# Refining a nanobody against small ubiquitin-related modifier

Target, small ubiquitin-related modifier: MRSMTAEGGRNEEGVKTENNDHINLKVAGQDGSVVQFKIKRHTPLSKLMKAYCERQGLSMRQIRFRFDGQPINETDTPAQLEMEDEDTIDVFQQQTGGVY

Starting nanobody, numbered sequentially rather than by an antibody scheme: QVQLVETGGGLVQPGGSLRLSCTASGYTSDNAEENWVRQAPGKGLEWLSGISVSSGATYYVDSVKGRFTISRDNAKNTLYLQMNSLQPDDTAVYFCARTEIVYEGDIYSHYWGQGTQVTVSS

Computed backbone of the complex, before any changes:
């Protein structure tokens, strides 16, 4: 497939075809839900995690986020974790319900 | 949580017309754009048309301008695609897609319907 400008459903005229620094990520919950986000590679993943929690009605204290089995820290960016387009972030319940 | 459901696909003869519908349910934001995207057999996704939910501004890829019209009924939270002068190469699964702006420039969320088949054949 040659044309990168049609990928991901963007229109041909309003698309930033050089595609700046955005990538598509999926956030998958244990309930089977998936929410897709497009995020700049240098934006802290904490903004995405906060957005996911607000849309799902969840508290950041109740859940944890992992990429490739590793915890995601609030200051990590997609670039720092070497994420690629269409990668998945997994969401898990906080194991103990206690404090840490 | 947003769910999108498309209806209105089917079999139609060349030169015919169809109207696709996509109803959104769940929590929705007006800071969004809704789009029609299709995938022909063995091909990648092709963006066709979009509409801003808040402003009503519409956008089209050149290949469908004049034949396809996107519109929205805000009271029913339903997106439409009127397709006229259909030809065999319009055969595809048609998806509605919704992009919500979470942090403008930084983060967008995307939702997709399951798709509806349109087949144009004599």
């Amino acid at each position: 497939m040659r044309s990168m400008t049609a990928e991901g459903g963007r229109n041909e005229e309003g698309v930033k075809t050089e595609n700046n620094d955005h990538i598509n990520l999926k956030v998958a919950g244990q309930d089977g839900s998936v929410v897709q986000f497009k995020i700049k590679r240098h934006t802290p993943l904490s903004k995405l995690m906060k957005a996911y929690c607000e849309r799902q009605g969840l508290s950041m204290r109740q859940i944890r986020f992992r990429f490739d089995g590793q915890p995601i820290n609030e200051t990590d960016t997609p670039a720092q974790l070497e994420m690629e387009d269409e990668d998945t972030i997994d969401v898990f319940q906080q194991q103990t319900g206690g404090v840490y | 949580q947003v769910q999108l459901v498309e209806t209105g696909g089917g079999l139609v003869q060349p030169g015919g017309s169809l109207r696709l519908s996509c109803t959104a349910s769940g929590y929705t934001s007006d800071n969004a754009e809704e789009n029609w995207v299709r995938q022909a057999p063995g091909k990648g996704l092709e963006w066709l048309s979009g509409i801003s939910v808040s402003s009503g501004a519409t956008y089209y890829v050149d290949s469908v301008k004049g034949r396809f019209t996107i519109s929205r009924d805000n009271a029913k939270n339903t997106l439409y695609l009127q397709m006229n002068s259909l030809q065999p190469d319009d055969t595809a699964v048609y998806f509605c897609a919704r992009t919500e702006i979470v942090y403008e420039g930084d983060i967008y969320s995307h939702y997709w319907g399951q798709g509806t088949q349109v087949t144009v054949s004599s």

All structures and binding effects described here are computed predictions, not laboratory measurements.

## Step 1: I107T

Problem: Binder I107, in CDR3, nestles among target F37, I39, T43, K47 and L48. What does a smaller, polar threonine do here?

Solution: The variant ranks worse than the start, which remains the template, and cannot be placed reliably on the target. This largely hydrophobic pocket probably needs a nonpolar occupant.

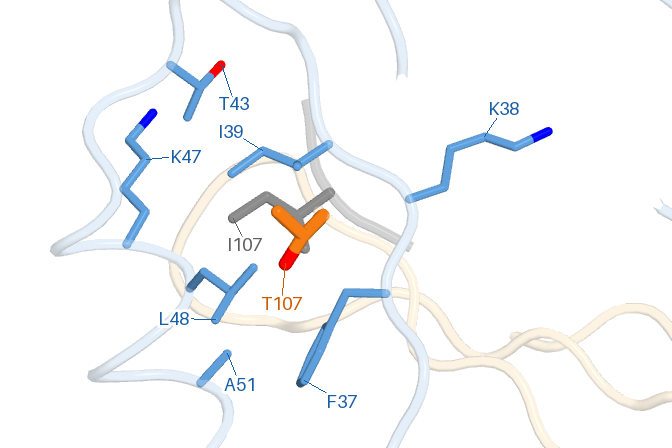
I107T overlaid on the template's pose near target F37, I39 and L48, with the old side chain gray, the new one orange and target residues blue. Only one of the repeated predictions is pictured each time, with dashes for its possible hydrogen bonds; the discussion ignores those that don't recur across predictions.

## Step 2: T99L

Problem: T99 in CDR3 has no consistent partner on the target. How does leucine fare?

Solution: The predicted gain is large, and this becomes the template. L99 touches target M4, T5 and K38, suggesting that its longer, nonpolar side chain fills a gap. The binder shifts, adding hydrogen bonds to target T5 and E7 while losing a salt bridge to R55.

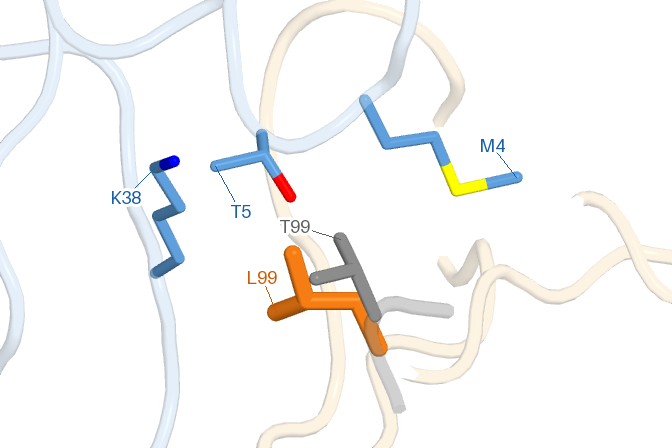
T99L beside target M4, T5 and K38.

## Step 3: Y103D

Problem: Y103 in CDR3 rests against target K47. What happens when a negative charge replaces the ring?

Solution: The swap is predicted to impair binding. D103 forms a salt bridge with target K47, but the binder moves and loses hydrogen bonds to target E7, N24 and T43, which may outweigh it in this template.

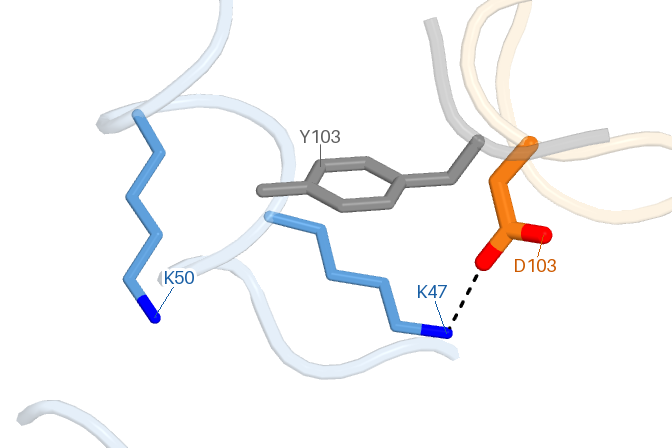
Y103D beside target K47 and K50.

## Step 4: S55G

Problem: S55 in CDR2 makes no lasting target contact. Does removing its side chain matter?

Solution: It brings a predicted loss. G55 also lacks a partner, while binder E33 and Y59 lose contacts near the target's N-terminus. Glycine may loosen the loop, though no direct contact explains the result.

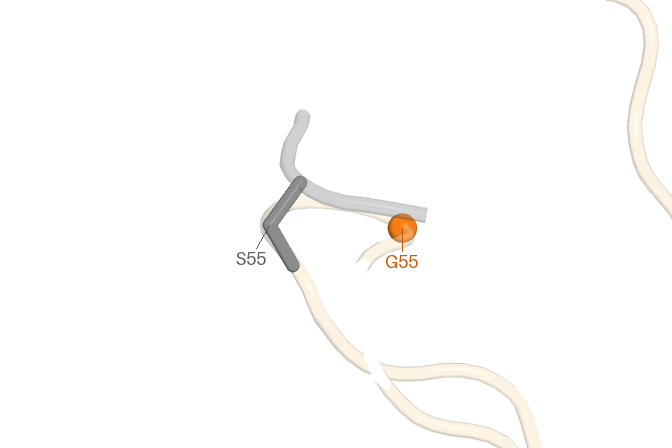
S55G, with no target residue close enough to show.

## Step 5: E33M+Y59L+Y108V

Problem: E33 in CDR1 hydrogen-bonds to target S3, M4 and T5, and Y59 in CDR2 touches target S3. Y108 in CDR3 contacts target M4, E7 and K38. How do three aliphatic replacements compare?

Solution: They rank far worse, with no dependable binding arrangement. Losing hydrogen-bonding groups and aromatic surface is a plausible cause, but no swap can be singled out.

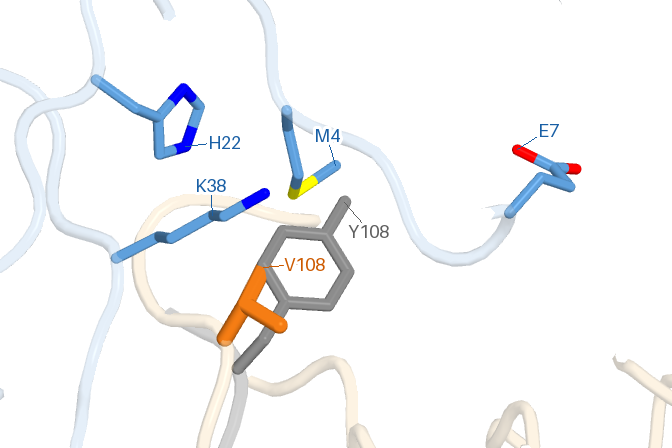
Y108V with target M4, E7, H22 and K38.

## Step 6: I101L

Problem: I101 in CDR3 leans on target M4. Is its isomer leucine interchangeable with it?

Solution: Leucine gives a poorer predicted binder. L101 holds no steady contact, and the repositioned binder loses hydrogen bonds to target S3 and T43. Side-chain shape seems to matter as well as hydrophobicity.

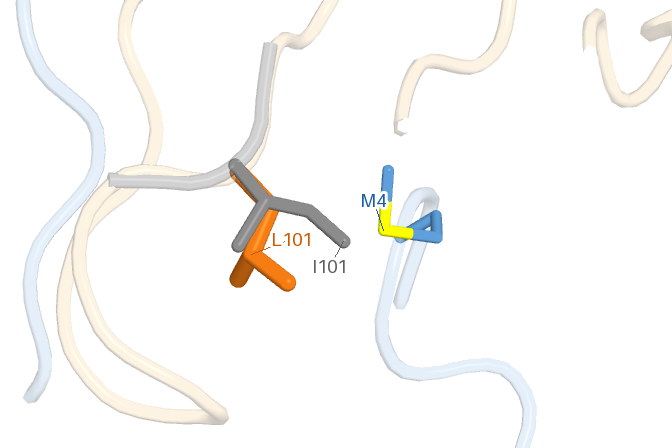
I101L near target M4.

## Step 7: G105R

Problem: G105 in CDR3 hydrogen-bonds through its backbone to target H22. What follows from adding a long, positive side chain?

Solution: The predicted effect is negative. The backbone bond survives, but binder D106 trades its salt bridge with target K47 for one with K40, and binder Y108 loses its hydrogen bond to target E7. Arginine may unsettle a loop that faces several lysines.

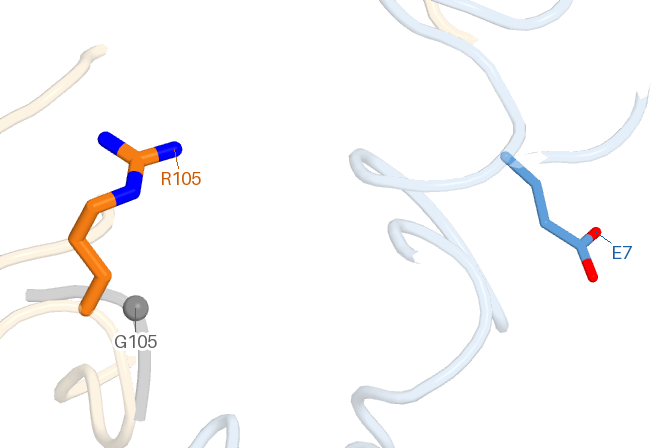
G105R near target E7.

## Step 8: E33K+Y103W+I107L

Problem: Binder E33 engages target S3 through T5, Y103 touches target K47, and I107 fills the pocket around target F37. What comes of reversing a charge, enlarging a ring and moving a branch?

Solution: The combination ranks worse. K33 meets target E12 instead of the old partners, W103 stays on target K47, and L107 keeps the pocket apart from target T43. The lost E33 hydrogen bonds may contribute, although the swaps are not separated.

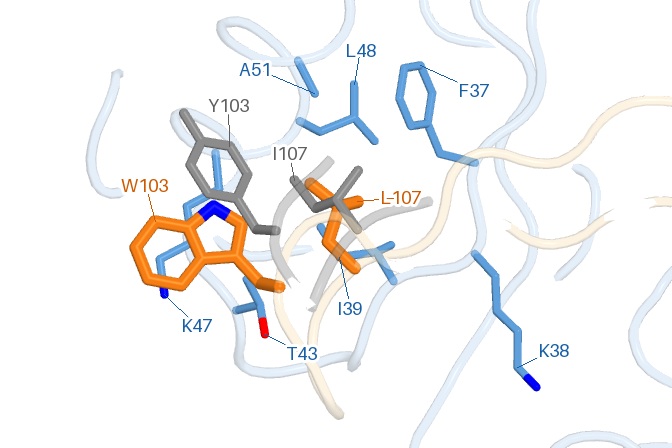
I107L and Y103W among target F37, I39, K47 and L48.

## Step 9: L99W+I107D+Y108K

Problem: In CDR3, L99 and Y108 both touch target M4 and K38, while I107 sits against target F37, I39 and L48. How does the site respond to a bulky ring and two charges?

Solution: The predicted loss is large, and no credible pose emerges. Burying aspartate in a hydrophobic pocket is probably costly, but crowding by tryptophan or repulsion between lysine and target K38 could also matter.

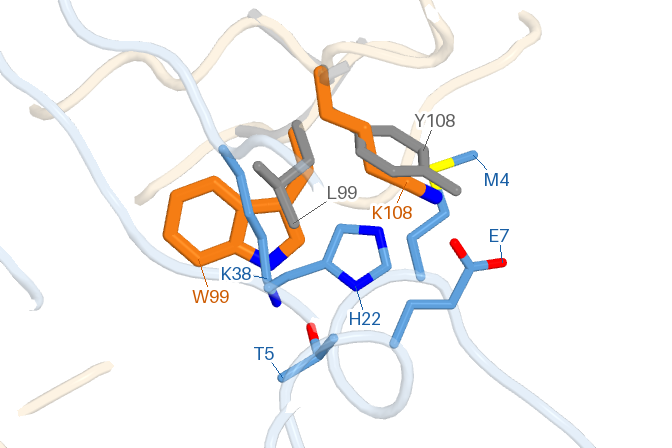
L99W and Y108K overlaid on the template's pose near target M4, T5 and K38.

## Step 10: H110V

Problem: H110 in CDR3 hydrogen-bonds to target N24 and pairs backbones with target Q36. What does a compact valine change?

Solution: It is predicted to improve binding and joins T99L in the template. V110 keeps the pairing, touches target Q36, F37 and K38, and bonds through its backbone to target R55 as the pose shifts. Valine's preference for extended strands may suit this stretch.

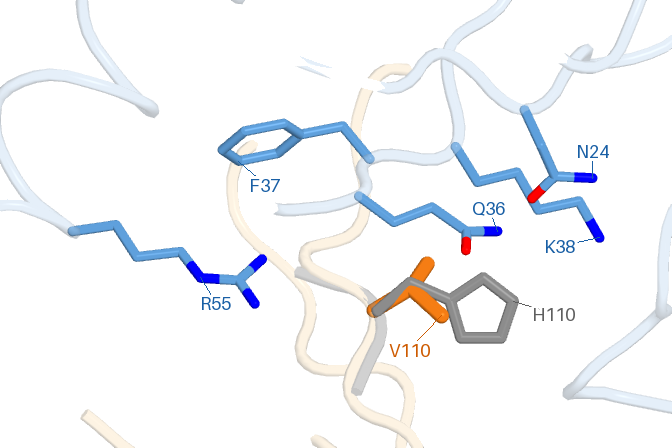
H110V with target N24, Q36, F37, K38 and R55.

## Step 11: N35E+Y103D+S109I

Problem: N35 in CDR1 grazes target T5. In CDR3, Y103 lies against target K47, and S109 touches target F37 and hydrogen-bonds to target R55. How do two acids and an isoleucine perform?

Solution: The variant ranks better, and all three swaps enter the template. E35 hydrogen-bonds to target T5, D103 forms a salt bridge with target K47, and I109 offers target F37 a nonpolar partner. Binder Y111 now bonds to target R55. Since Y103D alone ranks worse in step 3, the other swaps may offset it, or the altered pose may suit it.

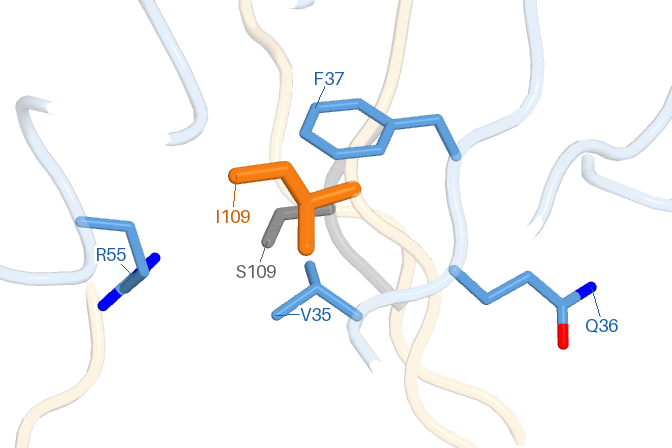
S109I beside target V35, Q36, F37 and R55.

## Step 12: Y59F

Problem: Y59 in CDR2 now touches target R10 and G14. Does its hydroxyl count?

Solution: Predicted binding is essentially unchanged, so the template keeps tyrosine. F59 meets target R2 in a shifted pose, suggesting that neither the hydroxyl nor those particular partners are essential.

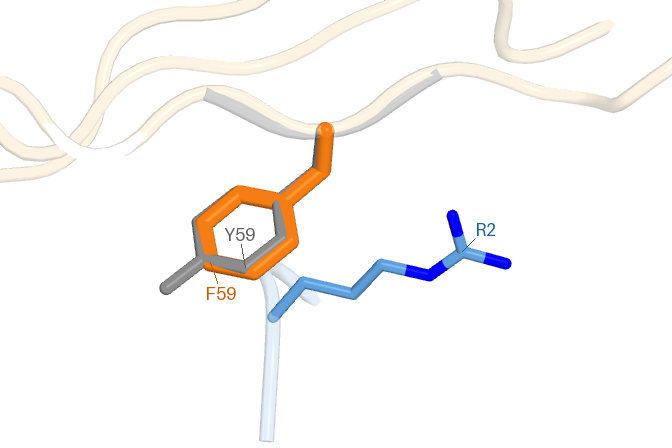
Y59F near target R2, with the old binder overlaid on the new pose.

## Step 13: Y27H+D103I+V110I

Problem: Y27 in CDR1 has no regular partner, binder D103 pairs with target K47, and binder V110 touches target Q36 and K38. What do a histidine and two isoleucines bring?

Solution: They make a poorer predicted binder. H27 stays unengaged, I110 adds contact with target F37, and I103 rests on target K47. That lysine loses its salt bridges to both binder positions 103 and 106, a possible explanation.

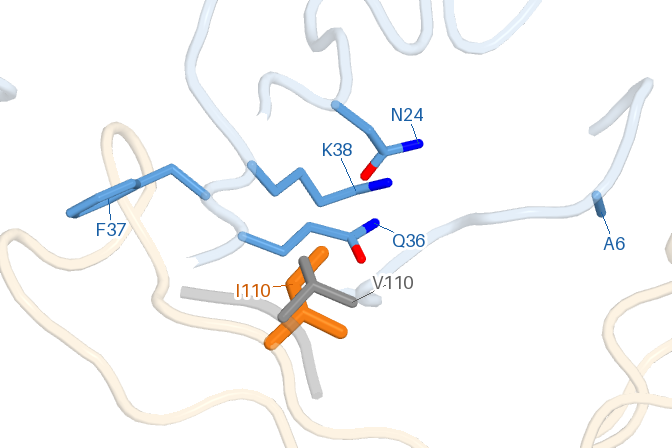
V110I among target N24, Q36, F37 and K38.

## Step 14: D103L+D106L+Y111F

Problem: In CDR3, D103 forms a salt bridge with target K47, D106 does so with target K40 and K47, and Y111 hydrogen-bonds to target R55. What if all three become nonpolar?

Solution: The predicted effect is negative. L103, L106 and F111 still touch target K47, K40 and R55 respectively, but the side-chain polar bonds vanish. Packing alone seems a poor substitute on this basic surface.

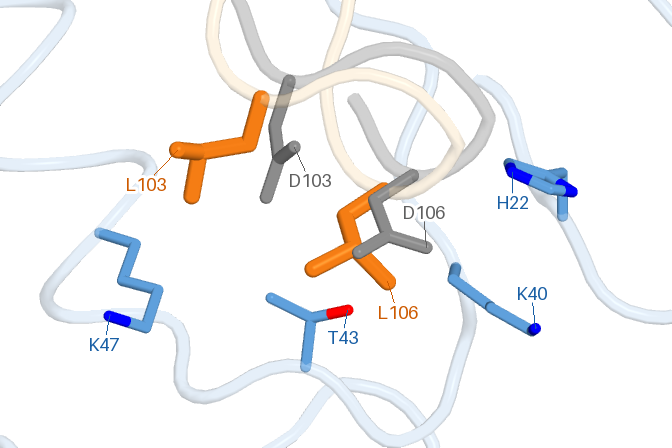
D106L and D103L beside target H22, K40, T43 and K47.

## Step 15: Y108D

Problem: Y108 in CDR3 lies against target M4 and K38, pairing backbones with the latter. How does an acid fare beside that lysine?

Solution: It ranks worse. D108 keeps the backbone bond but loses the packing and forms no salt bridge. The ring's broad surface appears more useful here than an opposite charge.

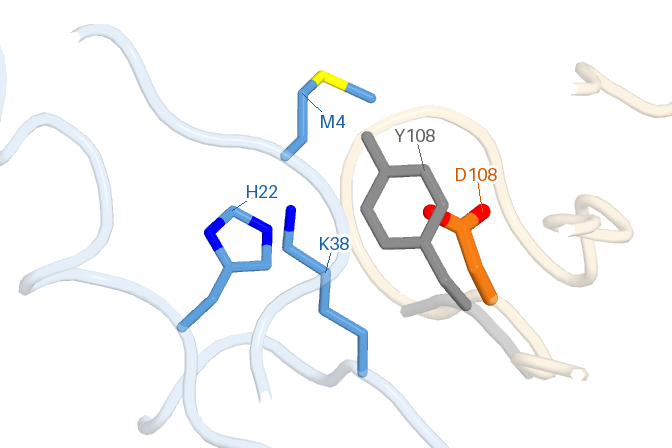
Y108D with target M4, H22 and K38.

## Step 16: Y27E

Problem: Y27 in CDR1 lacks a stable target contact. Does glutamate make a difference?

Solution: The ranking is about level, and the template stands. E27 finds no steady partner either, so this position probably contributes little to the interface.

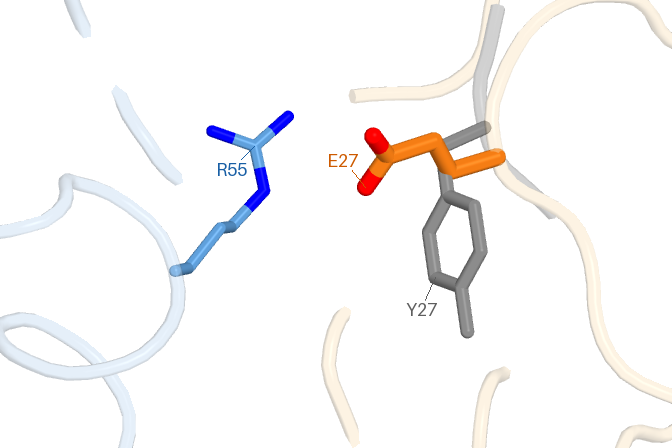
Y27E with target R55.

## Step 17: Y59L+L99H+E100L

Problem: Y59 in CDR2 touches target R10 and G14. In CDR3, L99 meets target T5 and E100 brushes target R55. What results from redistributing polar and nonpolar groups?

Solution: The swaps are predicted to impair binding. L59 disengages, H99 only skims target K38, and L100 remains marginal at target R55. Reduced packing and the loss of binder D106's salt bridge to target K47 may both contribute.

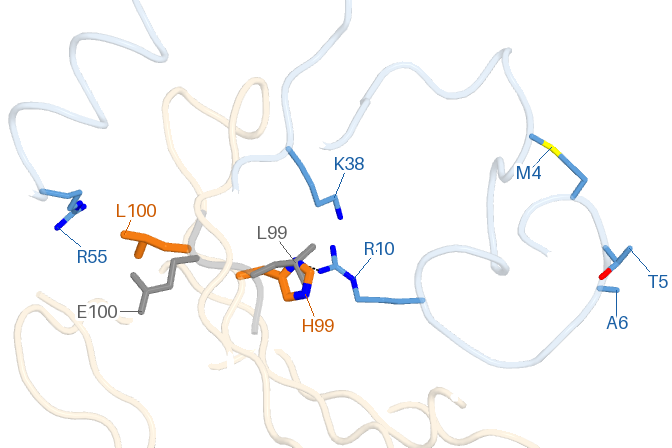
L99H and E100L near target T5, K38 and R55.

## The best design

The step 11 template, N35E+T99L+Y103D+S109I+H110V, is the overall best and ranks far better than the start.

Its sequence: QVQLVETGGGLVQPGGSLRLSCTASGYTSDNAEEEWVRQAPGKGLEWLSGISVSSGATYYVDSVKGRFTISRDNAKNTLYLQMNSLQPDDTAVYFCARLEIVDEGDIYIVYWGQGTQVTVSS

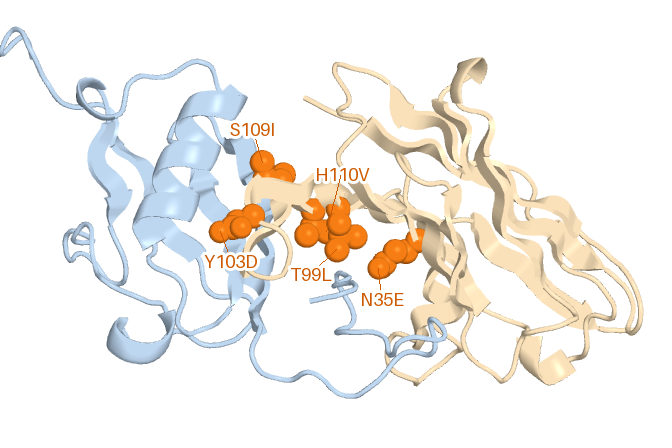
The final complex, with the target pale blue, the binder pale orange and side chains that differ from the start as orange spheres.

## What this target wants

The predictions favor a CDR3 that pairs its backbone at positions 106, 108 and 110 with target K40, K38 and Q36. Along that stretch, they favor isoleucine at 107 in the hydrophobic pocket, tyrosine at 108 and valine at 110. Nearby, leucine at 99 gives the largest predicted gain, and isoleucine is preferred to leucine at 101.

Around this core, the best design meets target K40 and K47 with binder D103 and D106, and target R55 with binder Y111. Support for these residues, and for binder E35 and I109, comes only from combined swaps, and D103 alone is a predicted loss in an earlier template.

The predictions disfavor polar residues at binder position 107, losing the ring at 108, stripping the polar groups that face the target's basic residues, arginine at 105 and glycine at 55. Glutamate at 27 and phenylalanine at 59 appear tolerated.